Interviewer: The target is a PF11213 family protein from Bacillota, and the binder is a nanobody. Residues are numbered sequentially along each chain.
Target sequence: MKELIIDRFEEGYVVCETPEGQFDALPRKNLPPEAEEGSVLLVQDDGTIMVDIDKTLRRRAANMYRLKNMLCKRKEQ
Starting binder, our first reference: QVQLQESGGGSVQPGGSLTLSCAASGYGVRYIAMGWFRQAPGKENEGVAAIMMRAPETTYADSVKGRFTISRDNAKDTVYLRMNSLKPEDTAIYYCASEARNLVTGEVNDYWGQGTQVTVSS

Predicted starting complex, target first:
């Protein structure tokens, strides 16, 4: 079972990032309908693709925390 | 090295609109998040809006919610701030900033632009 994170949608394909930080492409038609940018995909041994809803939600929360912390930054003088 | 260039600043009347752009240039980094900040005379720097570059999340300061919209165009490594219903209190120098990962070292660094002036005057 492999984990991928959707980076962006292209015509016919979805570009995903691997845990190692490399990019891979999947046919758009093989994705579950709920998949969107930032979704965590699980690619099973038989090639079935599912969304890991729990990990997707945890990543969204972490991203919001990052952005809120970013708004507190100050430009150094 | 990474450089951020703001544009689109200017003078408008209260109730007017402006759109700021921030173009990022440089190689060897992955942009993680970008945001807009502002500093009015005699005040401290404050965050305005921020966006994830590789995920859908955005956030806004309470003072601009419903009036400002942050967006991005990853093909151009550019973020935008659409500012509607501008008020005199929005007068400030607006700065773009980015959190980006150096692809060689893995370090995440902050980068700042030089700023663009927005003036809302009655």
């Amino acid at each position: 079972m492999k984990e991928l994170i959707i980076d962006r949608f292209e015509e016919g394909y979805v570009v995903c990032e691997t845990p190692e930080g490399q990019f891979d492409a999947l046919p758009r038609k093989n994705l579950p309908p709920e998949a969107e940018e930032g979704s965590v995909l699980l690619v099973q041994d038989d090639g079935t693709i599912m969304v890991d809803i729990d990990k997707t939600l945890r990543r969204r929360a972490a991203n919001m925390y990052r952005l809120k912390n970013m708004l507190c930054k100050r430009k150094e003088q | 090295q990474v450089q951020l260039q703001e544009s689109g600043g200017g003078s408008v009347q209260p109730g007017g609109s402006l759109t700021l752009s921030c173009a990022a240039s440089g190689y060897g980094v992955r942009y993680i998040a970008m945001g807009w900040f502002r500093q009015a005379p005699g005040k401290e720097n404050e965050g305005v809006a921020a966006i994830m570059m590789r995920a859908p999340e955005t956030t806004y300061a309470d003072s601009v919610k419903g009036r400002f919209t942050i967006s991005r165009d990853n093909a151009k490594d550019t973020v935008y701030l659409r500012m509607n219903s501008l008020k005199p209190e929005d007068t400030a120098i607006y700065y773009c900033a980015s959190e980006a990962r150096n692809l060689v070292t893995g370090e995440v660094n902050d980068y700042w632009g030089q700023g663009t002036q927005v003036t809302v005057s009655s």
What is this target, and where does the binder sit?

Designer: The sequence may be just one domain of the protein. The modelled site centers on a helix with an oily stretch, L67, M70 and L71, beside basic R59, R60 and R66. Basic K73, R74 and K75 follow it, while acidic D7, E17, E36 and E37 lie elsewhere in the site. In the starting binder, F37, A50 and T59 rest on the oily stretch, E99 pairs with R66 and K73, and R30, R54 and R72 pair with E17, D7 and E37.

Interviewer: Is any of this measured?

Designer: No. Structures and outcomes alike are computed, the outcomes being judged from predicted complexes. Whether any design really binds is unknown.

Interviewer: The first step is M to T at position 34, in CDR1. How does it do?

Designer: It matches the reference in silico, so the reference stays. Both M34 and T34 only graze the target's M70. With so little contact at stake, the loss of an oily side chain probably costs little.

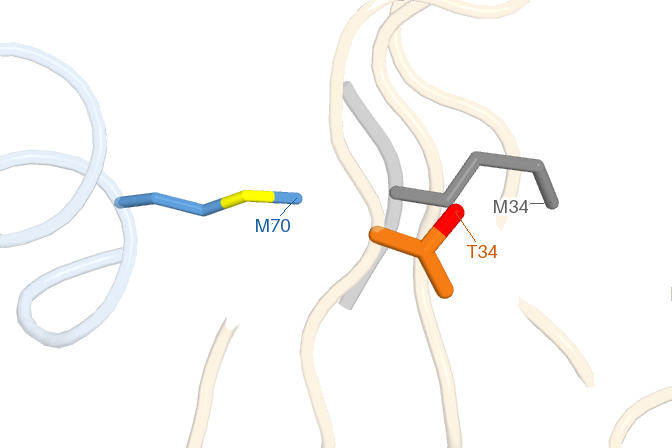
M to T at position 34, with the old side chain in gray, the new one in orange and the target's M70 in blue. Dashes in these pictures mark polar contacts in a single prediction; the discussion ignores those that don't recur across predictions.

Interviewer: Next, G to W at position 106, in CDR3. That is the smallest residue replaced by the largest.

Designer: In silico it draws level with the reference, which is kept. Neither G106 nor W106 has a steady contact with the target, which likely explains why even a large change in size matters so little.

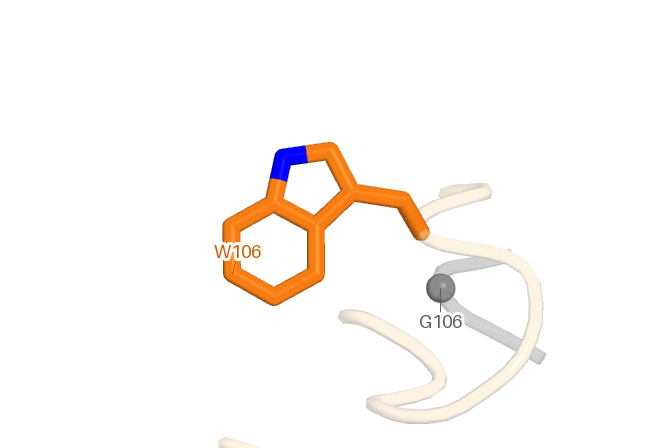
G to W at position 106, with no target residue close enough to be drawn.

Interviewer: Now four substitutions together: A to W at position 50 and A to Y at position 55, both in CDR2, plus S to V at position 98 and E to D at position 99, both in CDR3.

Designer: The set underperforms the reference in silico and is dropped. There are gains: Y55 reaches I5, G38, R59 and N63. But D99 keeps its salt bridge with R66 and loses the one with K73, and the binder's F37 leaves M70 and L71. The bulky W50 may disturb that oily contact, though the step can't say which substitution is to blame.

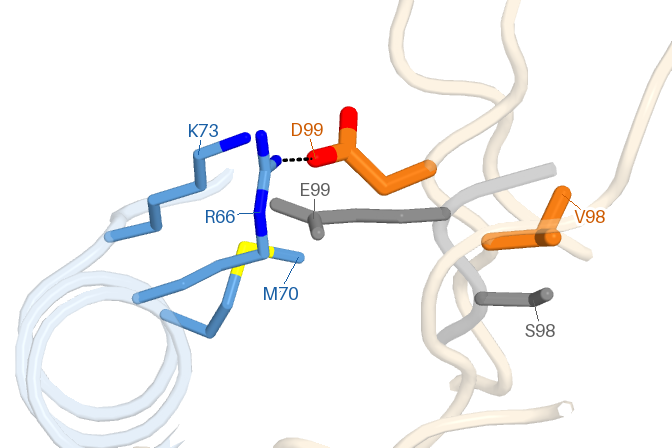
E to D at position 99 and S to V at position 98, near the target's R66, M70 and K73.

Interviewer: G to D at position 35, in CDR1?

Designer: This one performs on a par with the reference in silico, so nothing is carried forward. G35 only grazes M70, whereas D35 rests against it and forms a salt bridge with R74. Meanwhile F37 gives up M70, L71 and K73 and shifts to R74. The new charge pair perhaps offsets the lost oily contact.

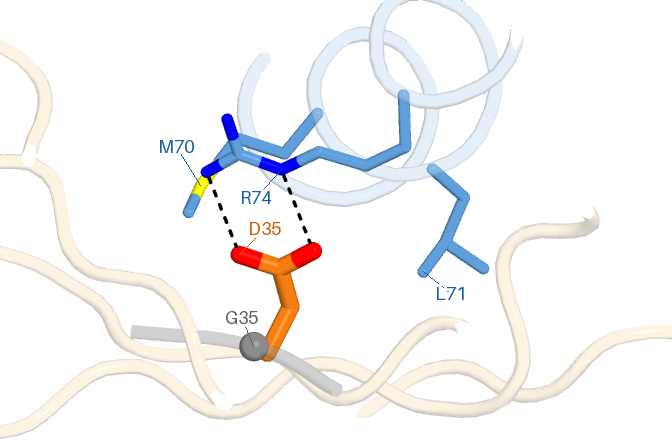
G to D at position 35, near the target's M70, L71 and R74.

Interviewer: The following step combines M to V at position 34, G to M at position 35, E to Y at position 57 in CDR2 and D to W at position 110 in CDR3.

Designer: It underperforms by a wide margin in silico, and the reference stands. The model doesn't place this complex reliably, so its new contacts can't be read. In the reference, E57 touches R60, N63 and M64 and hydrogen-bonds to N63, while D110 pairs with K73. Both polar links are put at risk, but no single substitution can be blamed.

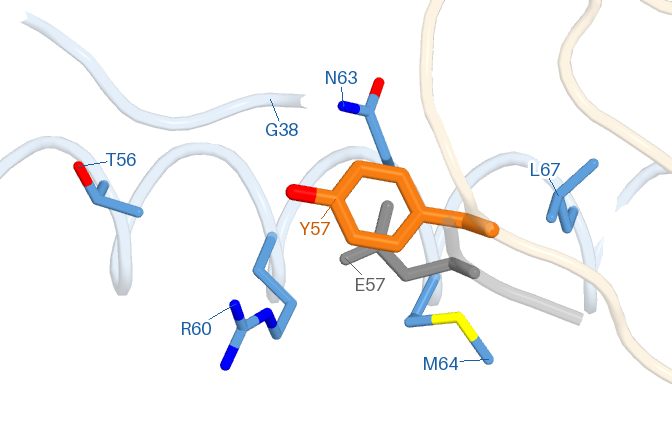
E to Y at position 57, near the target's R60, N63, M64 and L67.

Interviewer: D to T at position 110, alone this time?

Designer: It equals the reference in silico and isn't carried forward. D110 has a salt bridge with K73; T110 keeps hold of the same lysine through a hydrogen bond. A polar, uncharged side chain seems to suffice here.

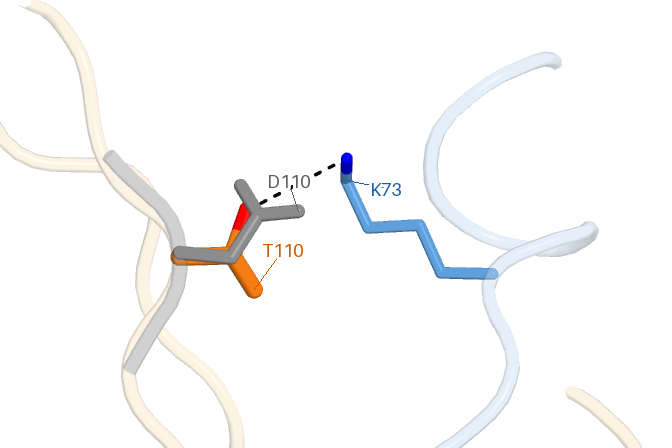
D to T at position 110, beside the target's K73.

Interviewer: R to E at position 101, in CDR3, reverses a charge.

Designer: It outperforms the reference in silico and becomes the new reference. The contacts don't explain why: neither R101 nor E101 touches the target steadily, and R30, R54 and R72 even lose their salt bridges with E17, D7 and E37. One tentative reading is that a negative charge suits the basic surroundings of R59 and R66 better than a positive one.

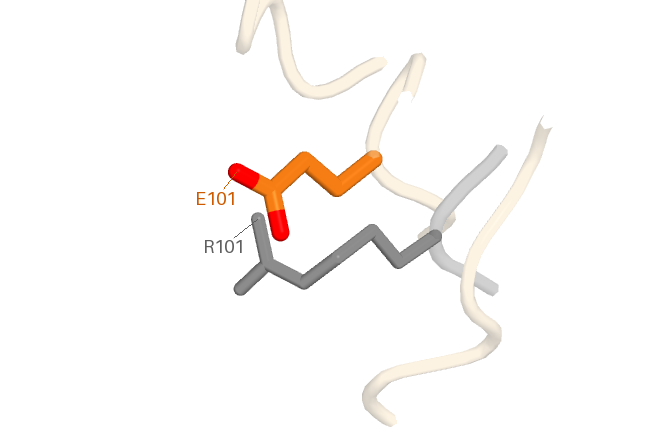
R to E at position 101, with no target residue close enough to be drawn.

Interviewer: On that new reference, the next step takes A to V at position 50, T to V at position 58, S to H at position 98 and D to G at position 110.

Designer: Together they underperform in silico, and the reference is unchanged. V50 holds L67 and L71 and adds M70, so oily contact at that position isn't what is missing. G110, however, only grazes K73, and E99 no longer rests on that lysine. Weaker engagement of K73 may contribute, but the substitutions aren't separated.

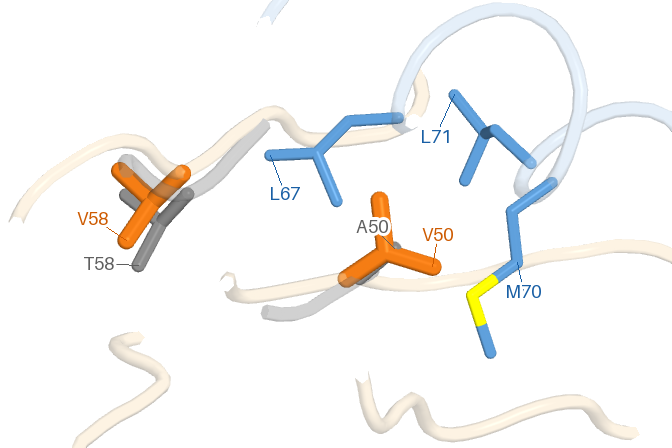
A to V at position 50 and T to V at position 58, near the target's L67, M70 and L71.

Interviewer: R to L at position 54, in CDR2?

Designer: As a single substitution it underperforms the reference in silico and is set aside. In this reference R54 forms a salt bridge with E17. L54 can't make one, and it finds no steady contact in exchange, which plausibly accounts for the drop.

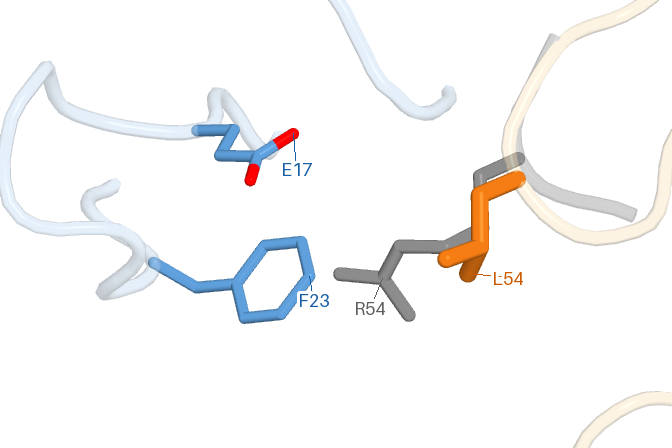
R to L at position 54, near the target's E17 and F23.

Interviewer: G to W at position 106 comes up again, now with E101 in place.

Designer: Again it ties with the reference in silico, and again the reference stays. Position 106 still has no steady target contact with either residue, so the tryptophan's bulk apparently has nothing to press on.

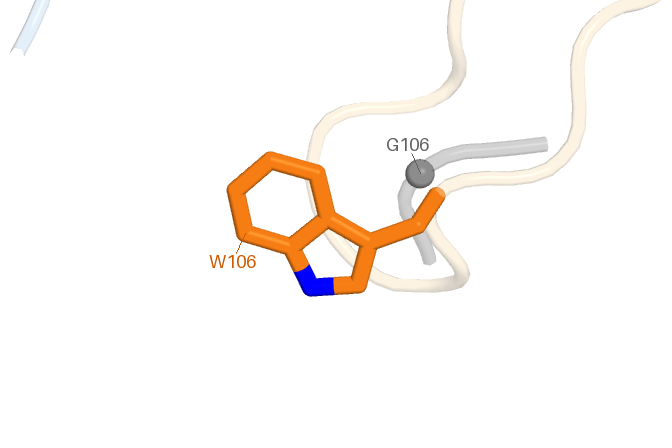
G to W at position 106 in the newer reference, with no target residue close enough to be drawn.

Interviewer: A to K at position 55, in CDR2?

Designer: It underperforms in silico, so A55 remains. A55 only grazes N63. K55 forms a salt bridge with E17, but R54 gives up its own pairing with that residue and turns to D7, close to R8. K55 also sits near R59, which has the same charge. The new pair largely replaces an old one, and the crowding of positive charge may cost something.

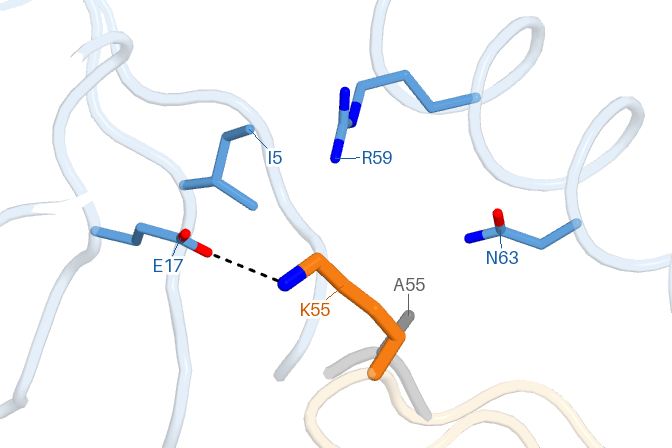
A to K at position 55, near the target's I5, E17, R59 and N63.

Interviewer: E to W at position 99, in CDR3?

Designer: That underperforms the reference in silico and is rejected. E99 has salt bridges with R66 and K73 and also touches M70. W99 keeps only M70. An aromatic ring can rest on the methionine, but it can't replace the negative charge between two basic residues, which is the likely problem.

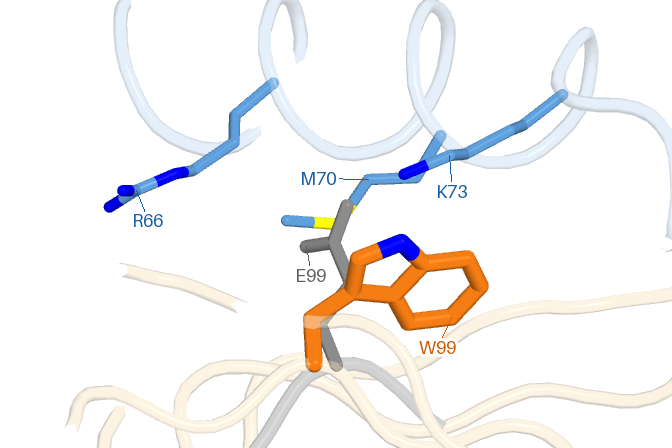
E to W at position 99, near the target's R66, M70 and K73.

Interviewer: Another group: I to S at position 32 in CDR1, with I to D at position 51, P to F at position 56 and E to M at position 57, all in CDR2.

Designer: The group underperforms heavily in silico, leaving the reference in place. F56 touches D7, R8 and E37, and S32 hydrogen-bonds to R66. On the other side, M57 loses contact with R60 and the hydrogen bond to N63. Losing the acid at 57 fits the decline, yet the four changes can't be untangled.

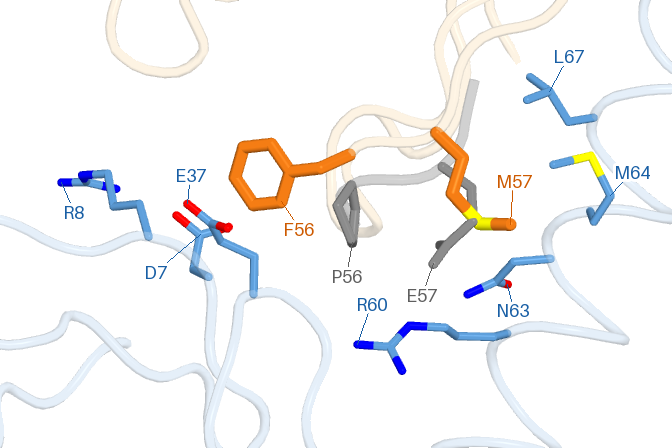
E to M at position 57 and P to F at position 56, near the target's D7, R8, E37, R60, N63 and M64.

Interviewer: Four more, all in CDR2: A to D at position 50, I to F at position 51, M to R at position 52 and P to T at position 56.

Designer: These also fall far short of the reference in silico and are discarded. The complex isn't placed reliably, so there are no new contacts to interpret. In the reference, A50 lies on L67 and L71, and M52 on N63, R66 and L67. Putting charge at both positions probably suits that oily, basic surface poorly, though blame can't be assigned.

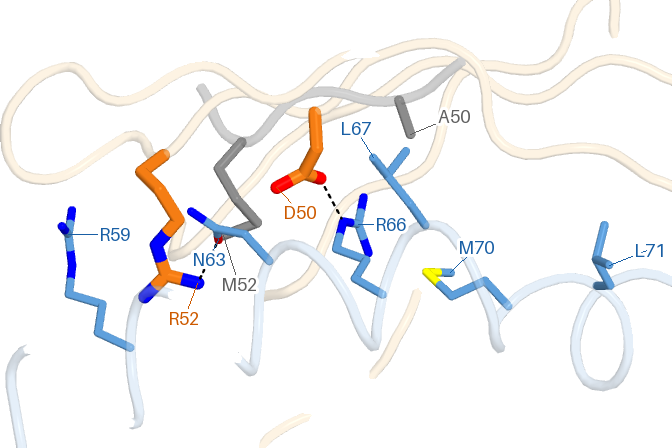
M to R at position 52 and A to D at position 50, near the target's N63, R66, L67, M70 and L71.

Interviewer: E to Y at position 99?

Designer: It underperforms by a large margin in silico, and E99 stays. Y99 still rests on K73 but loses both salt bridges and the contact with M70. As with tryptophan, the missing negative charge is the likeliest reason.

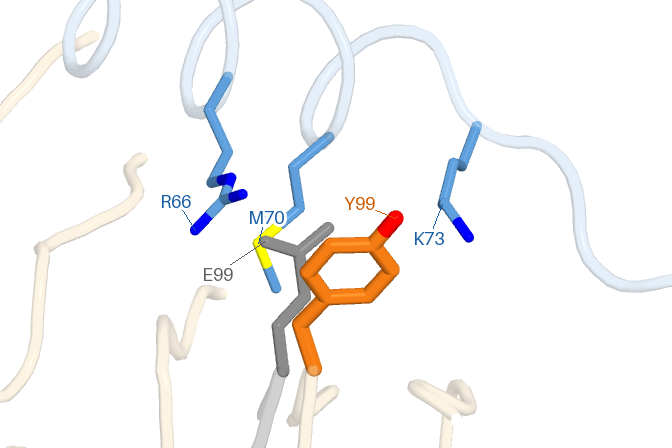
E to Y at position 99, near the target's R66, M70 and K73.

Interviewer: The next step joins A to L at position 33 in CDR1, R to L at position 54, G to W at position 106 and D to M at position 110.

Designer: The combination outperforms the reference in silico and replaces it. L33 rests on R66, L67 and M70, which A33 merely grazes. L54 now finds D7 and G38, and R30 takes up a salt bridge with E17. M110 stays on K73 without the salt bridge, and W106 still touches nothing steadily. Added oily contact may drive the gain, but credit can't be divided among the four.

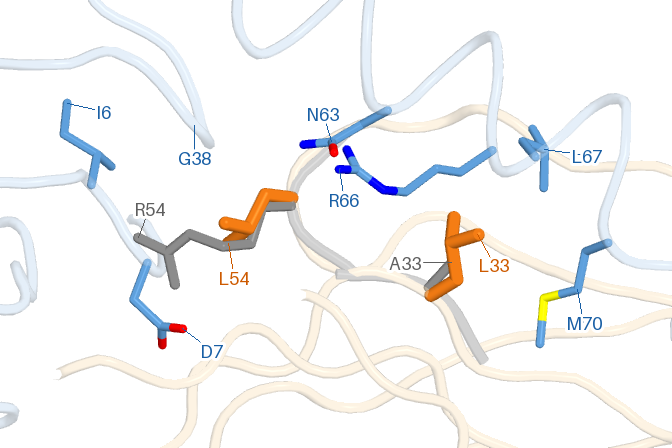
R to L at position 54 and A to L at position 33, with the old binder laid onto the new pose, near the target's D7, G38, R66, L67 and M70.

Interviewer: A to K at position 55 returns, this time beside L54.

Designer: Here it outperforms in silico and becomes the reference. A55 only grazes E37. K55 forms a salt bridge with E36, touches E37 and R60, and its backbone hydrogen-bonds to both of those. R60 is a nearby like charge, but the acidic partner probably outweighs it.

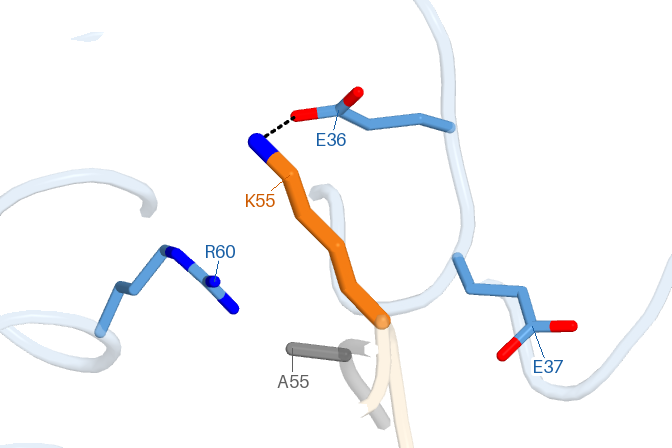
A to K at position 55, near the target's E36, E37 and R60.

Interviewer: L to D at position 33?

Designer: It underperforms the reference in silico, so L33 is kept. D33 still touches M70 but loses R66 and L67, although I32 picks up R66. A charged side chain is presumably a poor match for this oily patch.

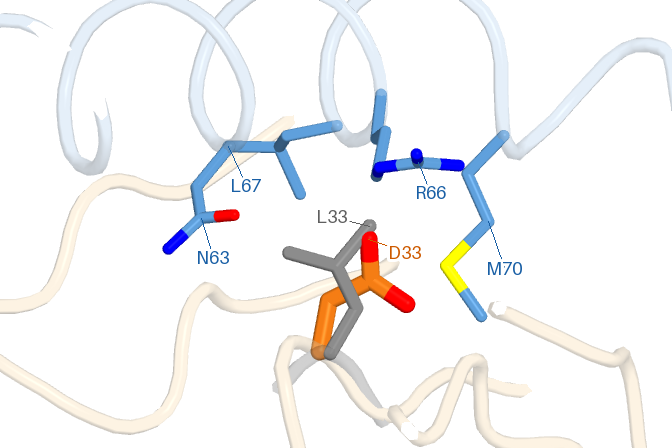
L to D at position 33, near the target's N63, R66, L67 and M70.

Interviewer: And L to N at position 54?

Designer: It underperforms badly in silico, and the reference holds. L54 rests on D7, E37 and G38; N54 only grazes them. K55 also loses its backbone hydrogen bonds to E37 and R60, and E101 its salt bridge with R59. The smaller, polar side chain seems to fill this spot less well.

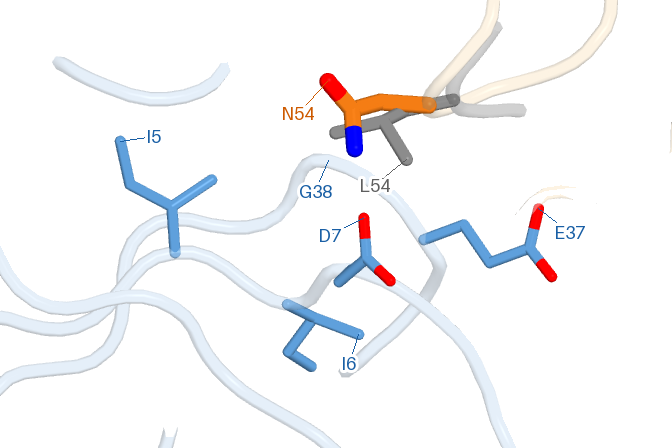
L to N at position 54, near the target's I5, I6, D7, E37 and G38.

Interviewer: Which design is best overall?

Designer: The one with K55 added to L33, L54, E101, W106 and M110. It outperforms the starting binder by a wide margin in silico, and its interface is predicted with confidence.
Final binder: QVQLQESGGGSVQPGGSLTLSCAASGYGVRYILMGWFRQAPGKENEGVAAIMMLKPETTYADSVKGRFTISRDNAKDTVYLRMNSLKPEDTAIYYCASEAENLVTWEVNMYWGQGTQVTVSS

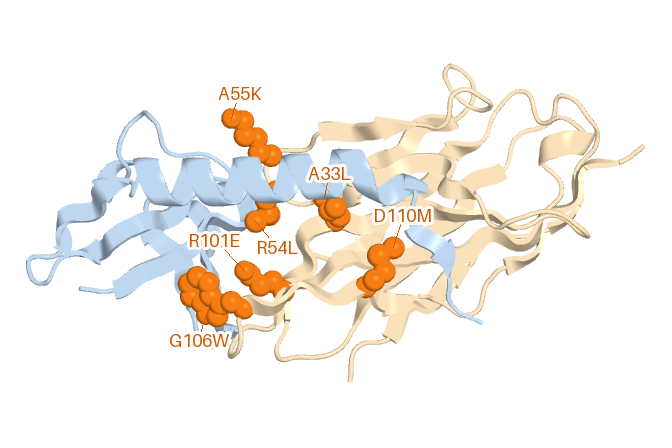
The whole final complex, with the target in pale blue, the binder in pale orange and the side chains that differ from the start as orange spheres.

Interviewer: So what does this target want from a binder?

Designer: The predictions favor oily side chains over the target's L67, M70 and L71. L33 and F37 serve there, with A50 and T59 alongside; L33 clearly beats aspartate. Larger or charged residues at 50 appear only in groups that do worse, so keeping it small is a cautious choice.

They favor acids facing the basic residues. E99 pairs with K73 in the final model, and aromatic replacements at 99 do worse even alone. E101 pairs with R59 there. E57 pairs with R60 and is worth keeping, though its replacements are tested only in groups.

On the acidic side, K55 meets E36 while R30 and R72 pair with E17 and E37. Context matters: K55 helps only in the later reference, and L54 fails alone in an earlier one but beats asparagine in the last. Position 110 tolerates threonine and, within a successful group, methionine. Position 106 makes no steady contact in any step that tests it, so it is a poor place to seek gains.

What to avoid is removing the acid at 99, putting polar or charged groups against the oily patch without a partner, and assuming that a substitution's predicted effect survives a change in its neighbors.